# Side-chain replacements in an antibody Fv against an interleukin-22-like protein

The target is the interleukin-22-like protein of Mobula birostris: MRHKFHVLSKDAQKHDEDTETRLVGKDLFRGLEKSGSCYVLKEVIDFYLGTVLQSDHLHAKYLHLSDVKEFLAVLMKRHMSDCDTEDKTKANKNIERLKQKVEKLGEASEAKVVGELFILLQEITSRCSTPGWKPGHQGKSPIDN

The starting Fv, numbered sequentially along each chain, is: VH: EVQLVESGGGLVQPGGSLRLSCAASGFTLRFYQMSWVRQAPGKGLEWVSVISLFGYTKYADSVKGRFTISRHNSKNTLYLQMNSLRAEDTAVYYCARFKLFKFVWGQGTTVTVSS VL: DIVMTQSPSFLSASVGDRVTITCRASQGINNFLAWYQQKPGKAPKLLIYADDDLDSGVPSRFSGSGSGTEFTLTISSLQPEDFATYYCQQYLYNPPFTFGQGTKLEIK

Predicted starting complex, target first:
Amino acid sequence: MRHKFHVLSKDAQKHDEDTETRLVGKDLFRGLEKSGSCYVLKEVIDFYLGTVLQSDHLHAKYLHLSDVKEFLAVLMKRHMSDCDTEDKTKANKNIERLKQKVEKLGEASEAKVVGELFILLQEITSRCSTPGWKPGHQGKSPIDN
Amino acid sequence: EVQLVESGGGLVQPGGSLRLSCAASGFTLRFYQMSWVRQAPGKGLEWVSVISLFGYTKYADSVKGRFTISRHNSKNTLYLQMNSLRAEDTAVYYCARFKLFKFVWGQGTTVTVSS
Amino acid sequence: DIVMTQSPSFLSASVGDRVTITCRASQGINNFLAWYQQKPGKAPKLLIYADDDLDSGVPSRFSGSGSGTEFTLTISSLQPEDFATYYCQQYLYNPPFTFGQGTKLEIK
């Protein structure tokens, strides 16, 4: 699965003409602890799957996109834990800032979003607990399959 | 707290028009897909219309050409303009916010179309 | 459009019974399925979202399970207040977000 994210992101980056906007970066996580960072990542997956990545033409344009979307949906539901936080004020401001950047880009945001999917996966791995992988066990996390 | 409050329902004659409103609080409405869902008396739930983040709209065949979904971003409000109303449009109308984790909706407003 | 088919359409049961209601999708919807309870004259109430997560304040006797195309709502010990109509809804990415036709649960 990690290979599919990499190939997909590389392909989309060829179509991304914007060099100034970074959606998944330090600004997204500003002022957040680990659970707040994971909450933000779940909300970003929800937003991407529910809005930016809905268009049928994207599936014809980008190889592996359908598989990657399905994996993200399962990951978000089954394998992203410790993402609940009581104070969502800072996290929601960061999410709103990301959404404003997407709105400003309009349809150009599609290539940007797909091109950042590998970075998104890396941030999920770094900032979220992924149940089904346990330190000292021989099993793999679902991200490494 | 996320809240959706529908209003503008009432009694209207066949062929008439009505505009429903849905005031949103606790979130920024323009960043979400927003839907209208209705339920006729004694019947099941029926999806009516959706407006996407980028303003794309879709309608159920039963209302296409007669209903128009729209929003006012600065008022944080969703609208349903209903024209050429028929007796079969009599229902409770709900607005709803799409999310993959949790689909959220309001309490509804009643529309009665009768002579 | 994704067609949601509930079974049974009508169910009669006694207080204390274990009840199961099934919902089938015409294509895979992952786990993006909700269950609603509706009593006469009231708005539908969310019970379960994302296949198996209980909404806040919903009694633990309600549970959801399933994946892909087949999903189940279970009430482990039926209470008098549970007699209602139940709906499933899919909300996988793309509208329309369709509903099952409903299951009416009545007292035996």

All structures and binding effects described here are computed predictions, not laboratory measurements.

1. With H:K99H and L:N31F, the modelled complex seems about as tightly bound as its parent, the best design so far (H: and L: mark the heavy and light chains; target residues have no prefix). In CDR-H3, H:K99 forms salt bridges with E43 and D46, whereas histidine hydrogen-bonds to E43. In CDR-L1, L:N31 grazes K77, whereas phenylalanine lies against V74, K77 and R78. The pose shifts and H:L100 trades L49 and M76 for K42 and E43, so gains and losses may cancel. Neither replacement is kept.

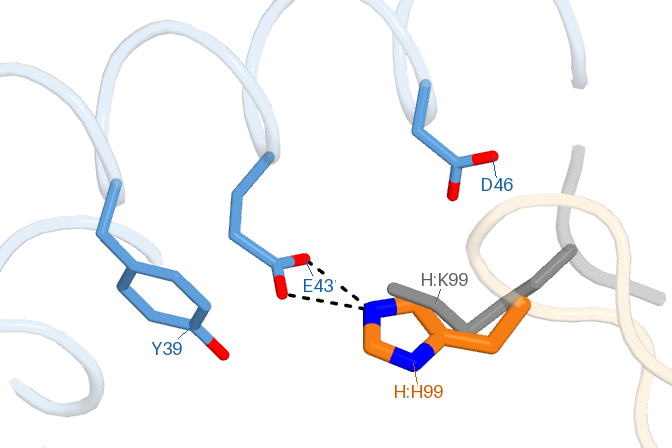
H:K99H beside Y39, E43 and D46, with the old side chain gray, the new one orange and target residues blue. In every panel, a dashed line is a polar contact in that particular model; the description keeps to bonds found in a majority of the models.

2. In silico, the affinity of the H:K99H, L:N94T variant declines sharply relative to the parent. L:N94, in CDR-L3, only brushes Q54 and D56, and the variant has no reliable pose to explain the loss. Threonine may be harmful, or L:N31F may have masked a cost of the histidine in round 1. The parent stands.

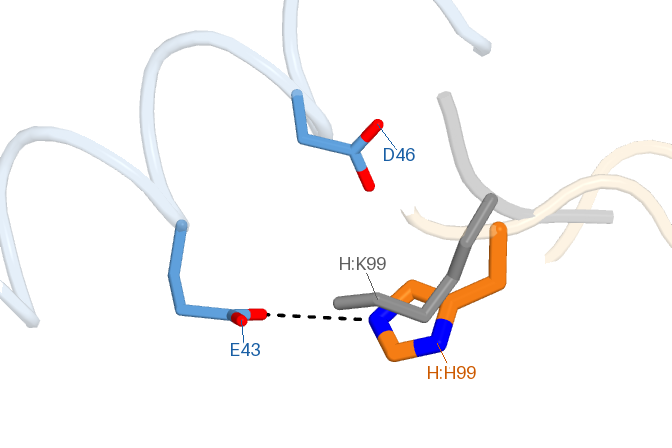
H:K99H with target residues E43 and D46.

3. Taken alone, H:L100Q is predicted to make binding far weaker, and it is discarded. This CDR-H3 leucine rests against D46, L49 and M76 while its backbone hydrogen-bonds to D46. The variant cannot be placed with confidence, but a polar amide plausibly suits this partly hydrophobic patch poorly.

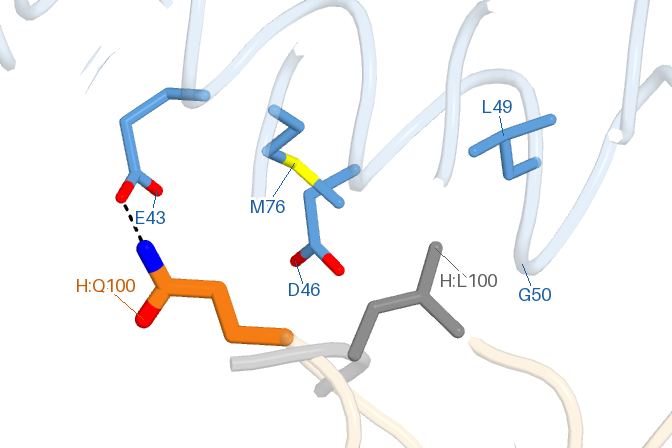
H:L100Q among target residues D46, L49 and M76.

4. If the binder takes on H:R30N and H:F31K, its engagement is expected to be severely impaired. CDR-H1 gives up the arginine's salt bridge to E103 and a ring lying across E96, K99, Q100 and E103. No dependable pose emerges, and either loss could be responsible. Both replacements are dropped.

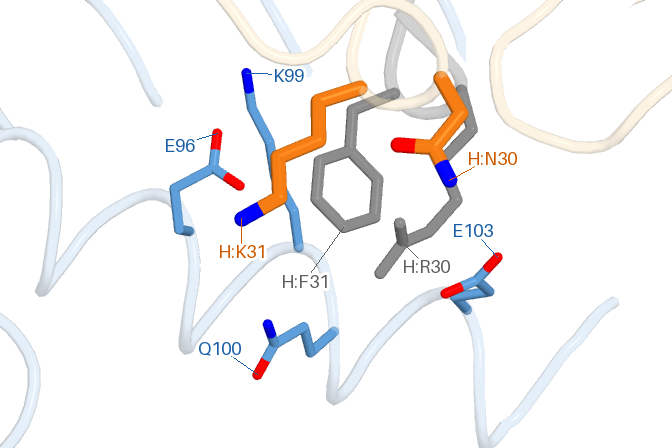
H:R30N and H:F31K, laid onto the parent's pose, near target residues E96, K99, Q100 and E103.

5. With H:L100G, the computed complex seems much more loosely bound, so leucine stays. Glycine removes the side chain that meets D46, L49 and M76, and the resulting pose is uncertain. Together with round 3, this suggests a need for nonpolar bulk, although added loop flexibility may also matter.

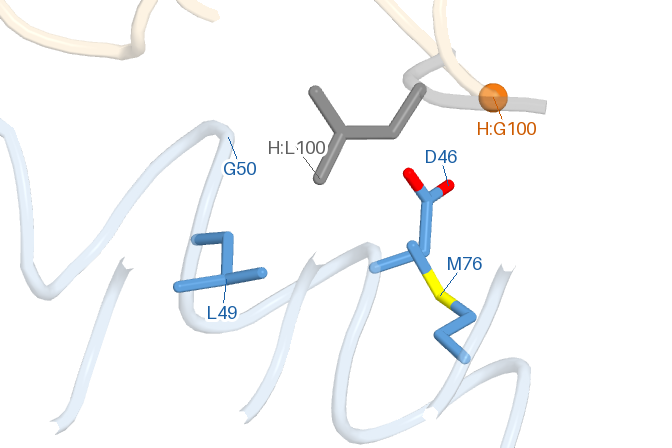
H:L100G with target residues D46, L49, G50 and M76.

6. In silico, the H:L53S, H:F54V variant's affinity falls far below the parent's. In CDR-H2, H:L53 sits against F47 and T51, and H:F54 covers V102 and G106. Shrinking both probably sacrifices nonpolar contact, though the variant yields no trustworthy pose and the two effects cannot be separated. The pair is set aside.

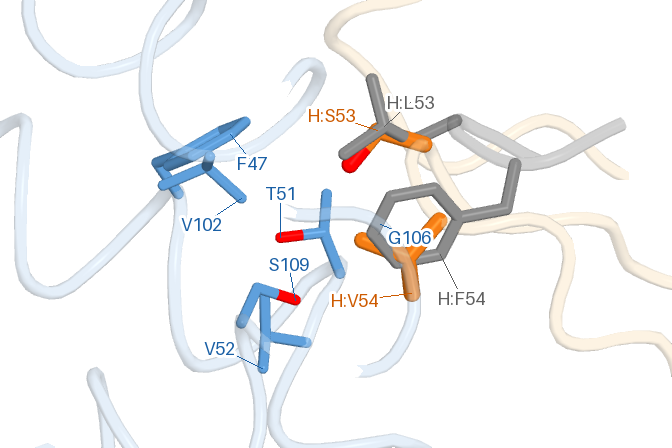
H:L53S and H:F54V facing target residues F47, T51, V102 and G106.

7. The L:Y93S, L:P95A variant may well bind as tightly as the parent, according to the prediction. In CDR-L3, L:Y93 contacts L49 and makes a backbone hydrogen bond to Q54, which L:P95 skims; both smaller successors meet D56 instead. As the binder shifts, H:K58 gains a salt bridge to D56, while H:K99 loses its bridge to E43 and H:T28 its bond to E96. This apparently even exchange is not carried forward.

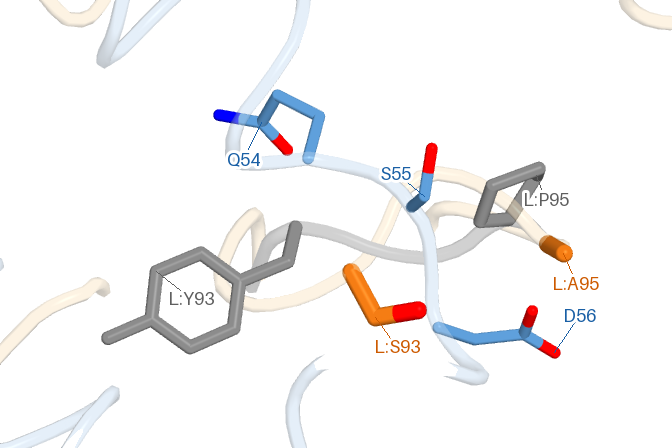
L:Y93S and L:P95A near target residues Q54, S55 and D56, with the parent laid onto the new pose.

8. If the binder takes on L:D51S, its predicted engagement is greatly impaired. Neither aspartate nor serine at this CDR-L2 position touches the target steadily. Elsewhere, H:R30 settles against E103 and H:T28 loses its hydrogen bond to E96, but these changes do not explain so large a decline. Aspartate is retained.

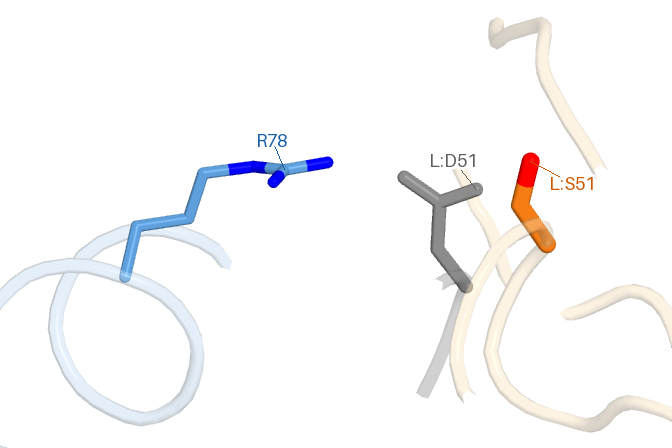
L:D51S with target residue R78.

9. With H:F101A and L:D52K, the modelled complex seems far more loosely bound. Alanine removes the CDR-H3 ring that rests on M76, and lysine reverses a CDR-L2 charge that pairs with K77 and R78. Lost packing and electrostatic repulsion are both plausible causes, but no reliable pose is available. The parent is unchanged.

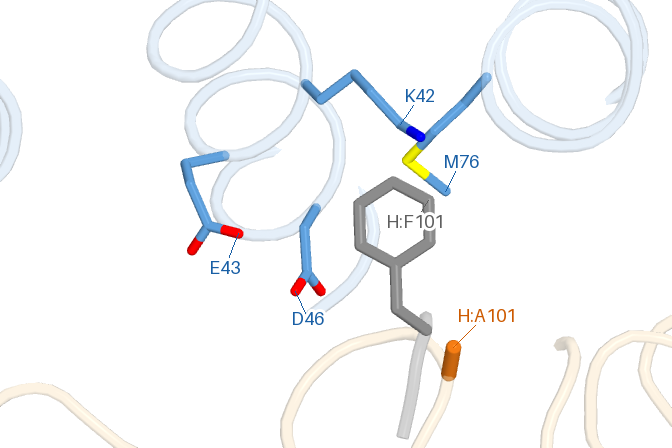
H:F101A, laid onto the parent's pose, with target residues K42, E43, D46 and M76.

10. In silico, the H:F98Y, L:N31F variant's affinity improves greatly over the parent. In CDR-H3, H:F98 lies against G50, whereas tyrosine, with its added hydroxyl, contacts and hydrogen-bonds to D46. L:F31 turns a glancing contact with K77 into packing across A73, V74 and K77, whose aliphatic groups can support a ring. Either replacement may drive the gain, and both enter the new parent.

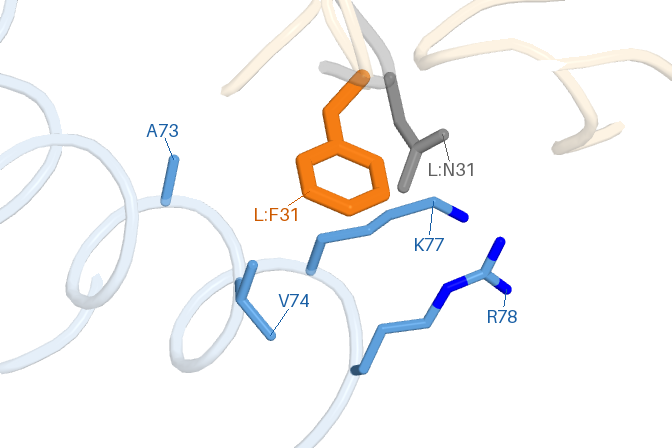
L:N31F beside target residues A73, V74, K77 and R78.

11. Taken alone on this new parent, H:L100Q is again predicted to weaken binding greatly. Leucine now contacts K42 and D46. Glutamine keeps the packing and backbone bond at D46 and adds a hydrogen bond to E43, but leaves K42. The new bond probably fails to repay the cost of taking an amide out of water, and leucine remains.

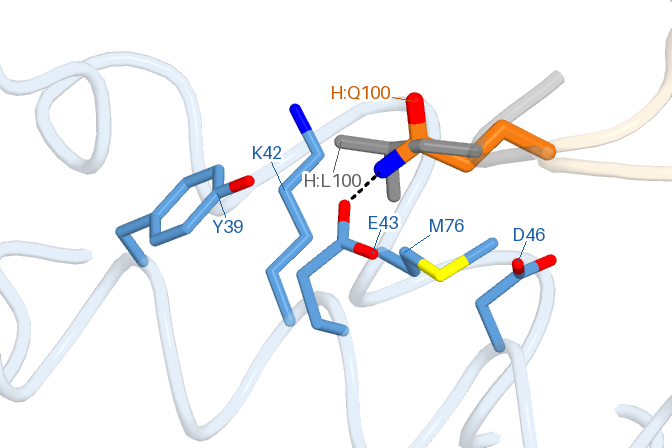
H:L100Q among target residues K42, E43, D46 and M76.

12. If the binder takes on H:F54H and H:K99H, its engagement is expected to be enhanced. H:F54 simply rests on T51 and V102, while histidine lies against V102, E103 and G106 and hydrogen-bonds to S109 and the V102 backbone. A ring with polar atoms thus appears to suit this site. H:H99 exchanges lysine's bond to Y39 and salt bridge to E43 for packing and a hydrogen bond at E43. Elsewhere, H:Q33 and L:Y93 gain bonds to the backbones of G50 and K69, respectively. Both histidines are carried forward, their separate contributions unresolved.

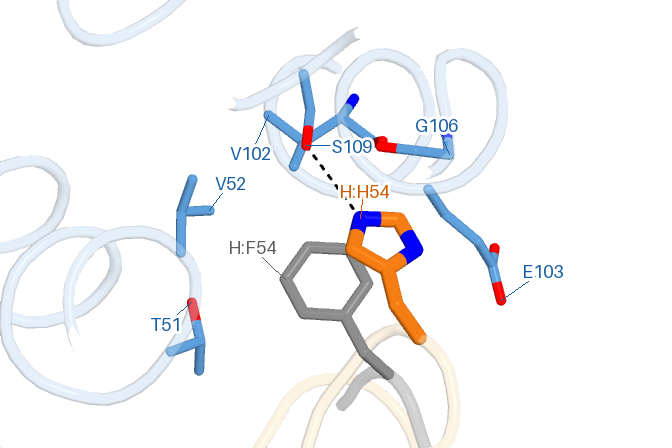
H:F54H with target residues T51, V102, E103, G106 and S109.

13. With H:T28H and L:Y93L, the computed complex seems about as tightly bound as the parent. Histidine preserves threonine's hydrogen bond from CDR-H1 to E96, and leucine keeps tyrosine's contact with L49 but loses K69. D56 gains a salt bridge from H:K58 and loses a hydrogen bond from L:N94, among other changes that may balance out. Neither replacement is adopted.

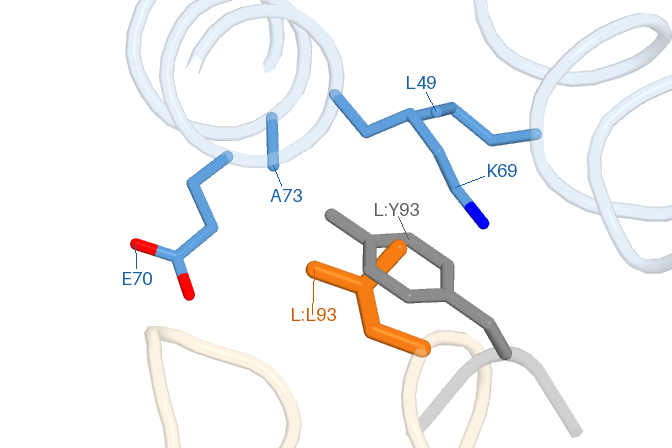
L:Y93L near target residues L49, K69, E70 and A73.

14. In silico, the H:S52A variant's affinity improves over the parent. The CDR-H2 serine makes only marginal contact with G50, T51 and Q54, whereas alanine sits against T51. A methyl group may fit here better than a hydroxyl with no bonding partner on the target. H:Y32 also gains a hydrogen bond to target K99, while L:Y93 loses its bond to K69. Alanine is kept.

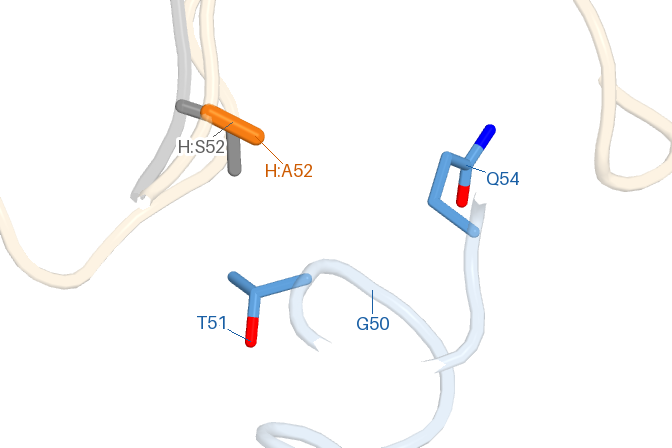
H:S52A beside target residues G50, T51 and Q54.

15. The H:F31Y, H:F101V variant is predicted to bind much less tightly than the parent. Tyrosine adds a hydroxyl to the ring spanning E96, K99, Q100 and E103, and valine removes the ring resting on M76 and K77. Crowding at the first site or lost packing at the second could be responsible, but the pose is too uncertain to tell. Both phenylalanines stay.

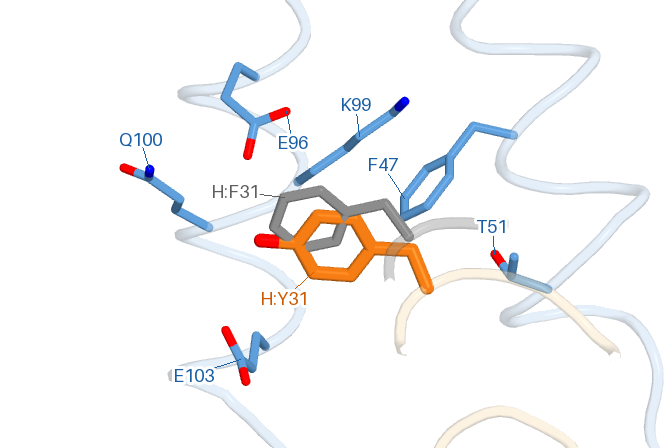
H:F31Y with target residues E96, K99, Q100 and E103.

The best design overall comes from round 14 and carries H:S52A, H:F54H, H:F98Y, H:K99H and L:N31F. Its interface is modelled with confidence, and its predicted binding is far better than that of the starting Fv.

Its sequence is: VH: EVQLVESGGGLVQPGGSLRLSCAASGFTLRFYQMSWVRQAPGKGLEWVSVIALHGYTKYADSVKGRFTISRHNSKNTLYLQMNSLRAEDTAVYYCARYHLFKFVWGQGTTVTVSS VL: DIVMTQSPSFLSASVGDRVTITCRASQGINFFLAWYQQKPGKAPKLLIYADDDLDSGVPSRFSGSGSGTEFTLTISSLQPEDFATYYCQQYLYNPPFTFGQGTKLEIK

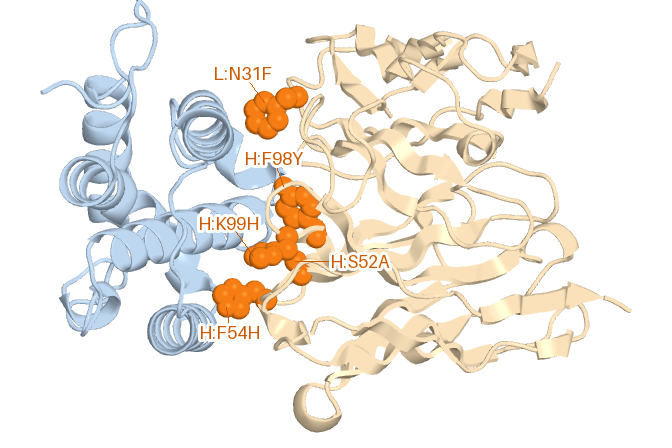
The final complex, with the target pale blue, the binder pale orange and side chains that differ from the start as orange spheres.

Against this target, the predictions favor nonpolar packing supported by well-placed hydrogen bonds. The clearest single-position evidence supports leucine at H:100, against K42 and D46, and a small nonpolar residue at H:52, against T51. Paired replacements suggest, less directly, aromatic rings at H:31 along E96 to E103, at H:101 on M76 and K77, and at L:31 over A73, V74 and K77, together with leucine at H:53 on F47.

Among polar groups, the favored design places histidines at H:54, by V102 and S109, and at H:99, by E43. It also pairs H:R30 with E103 and L:D52 with K77. H:Y98 belongs to a favorable pair, although its bond to D46 is not evident in the final model.

The predictions disfavor glutamine or glycine at H:100, shrinking H:53 and H:54 together, and paired changes that strip out the CDR-H1 or CDR-H3 rings. H:28, L:93 and L:95 appear more tolerant. A lack of contact does not make a position safe to change, however, since L:D51 has no steady partner on the target and serine there is still predicted to be very costly.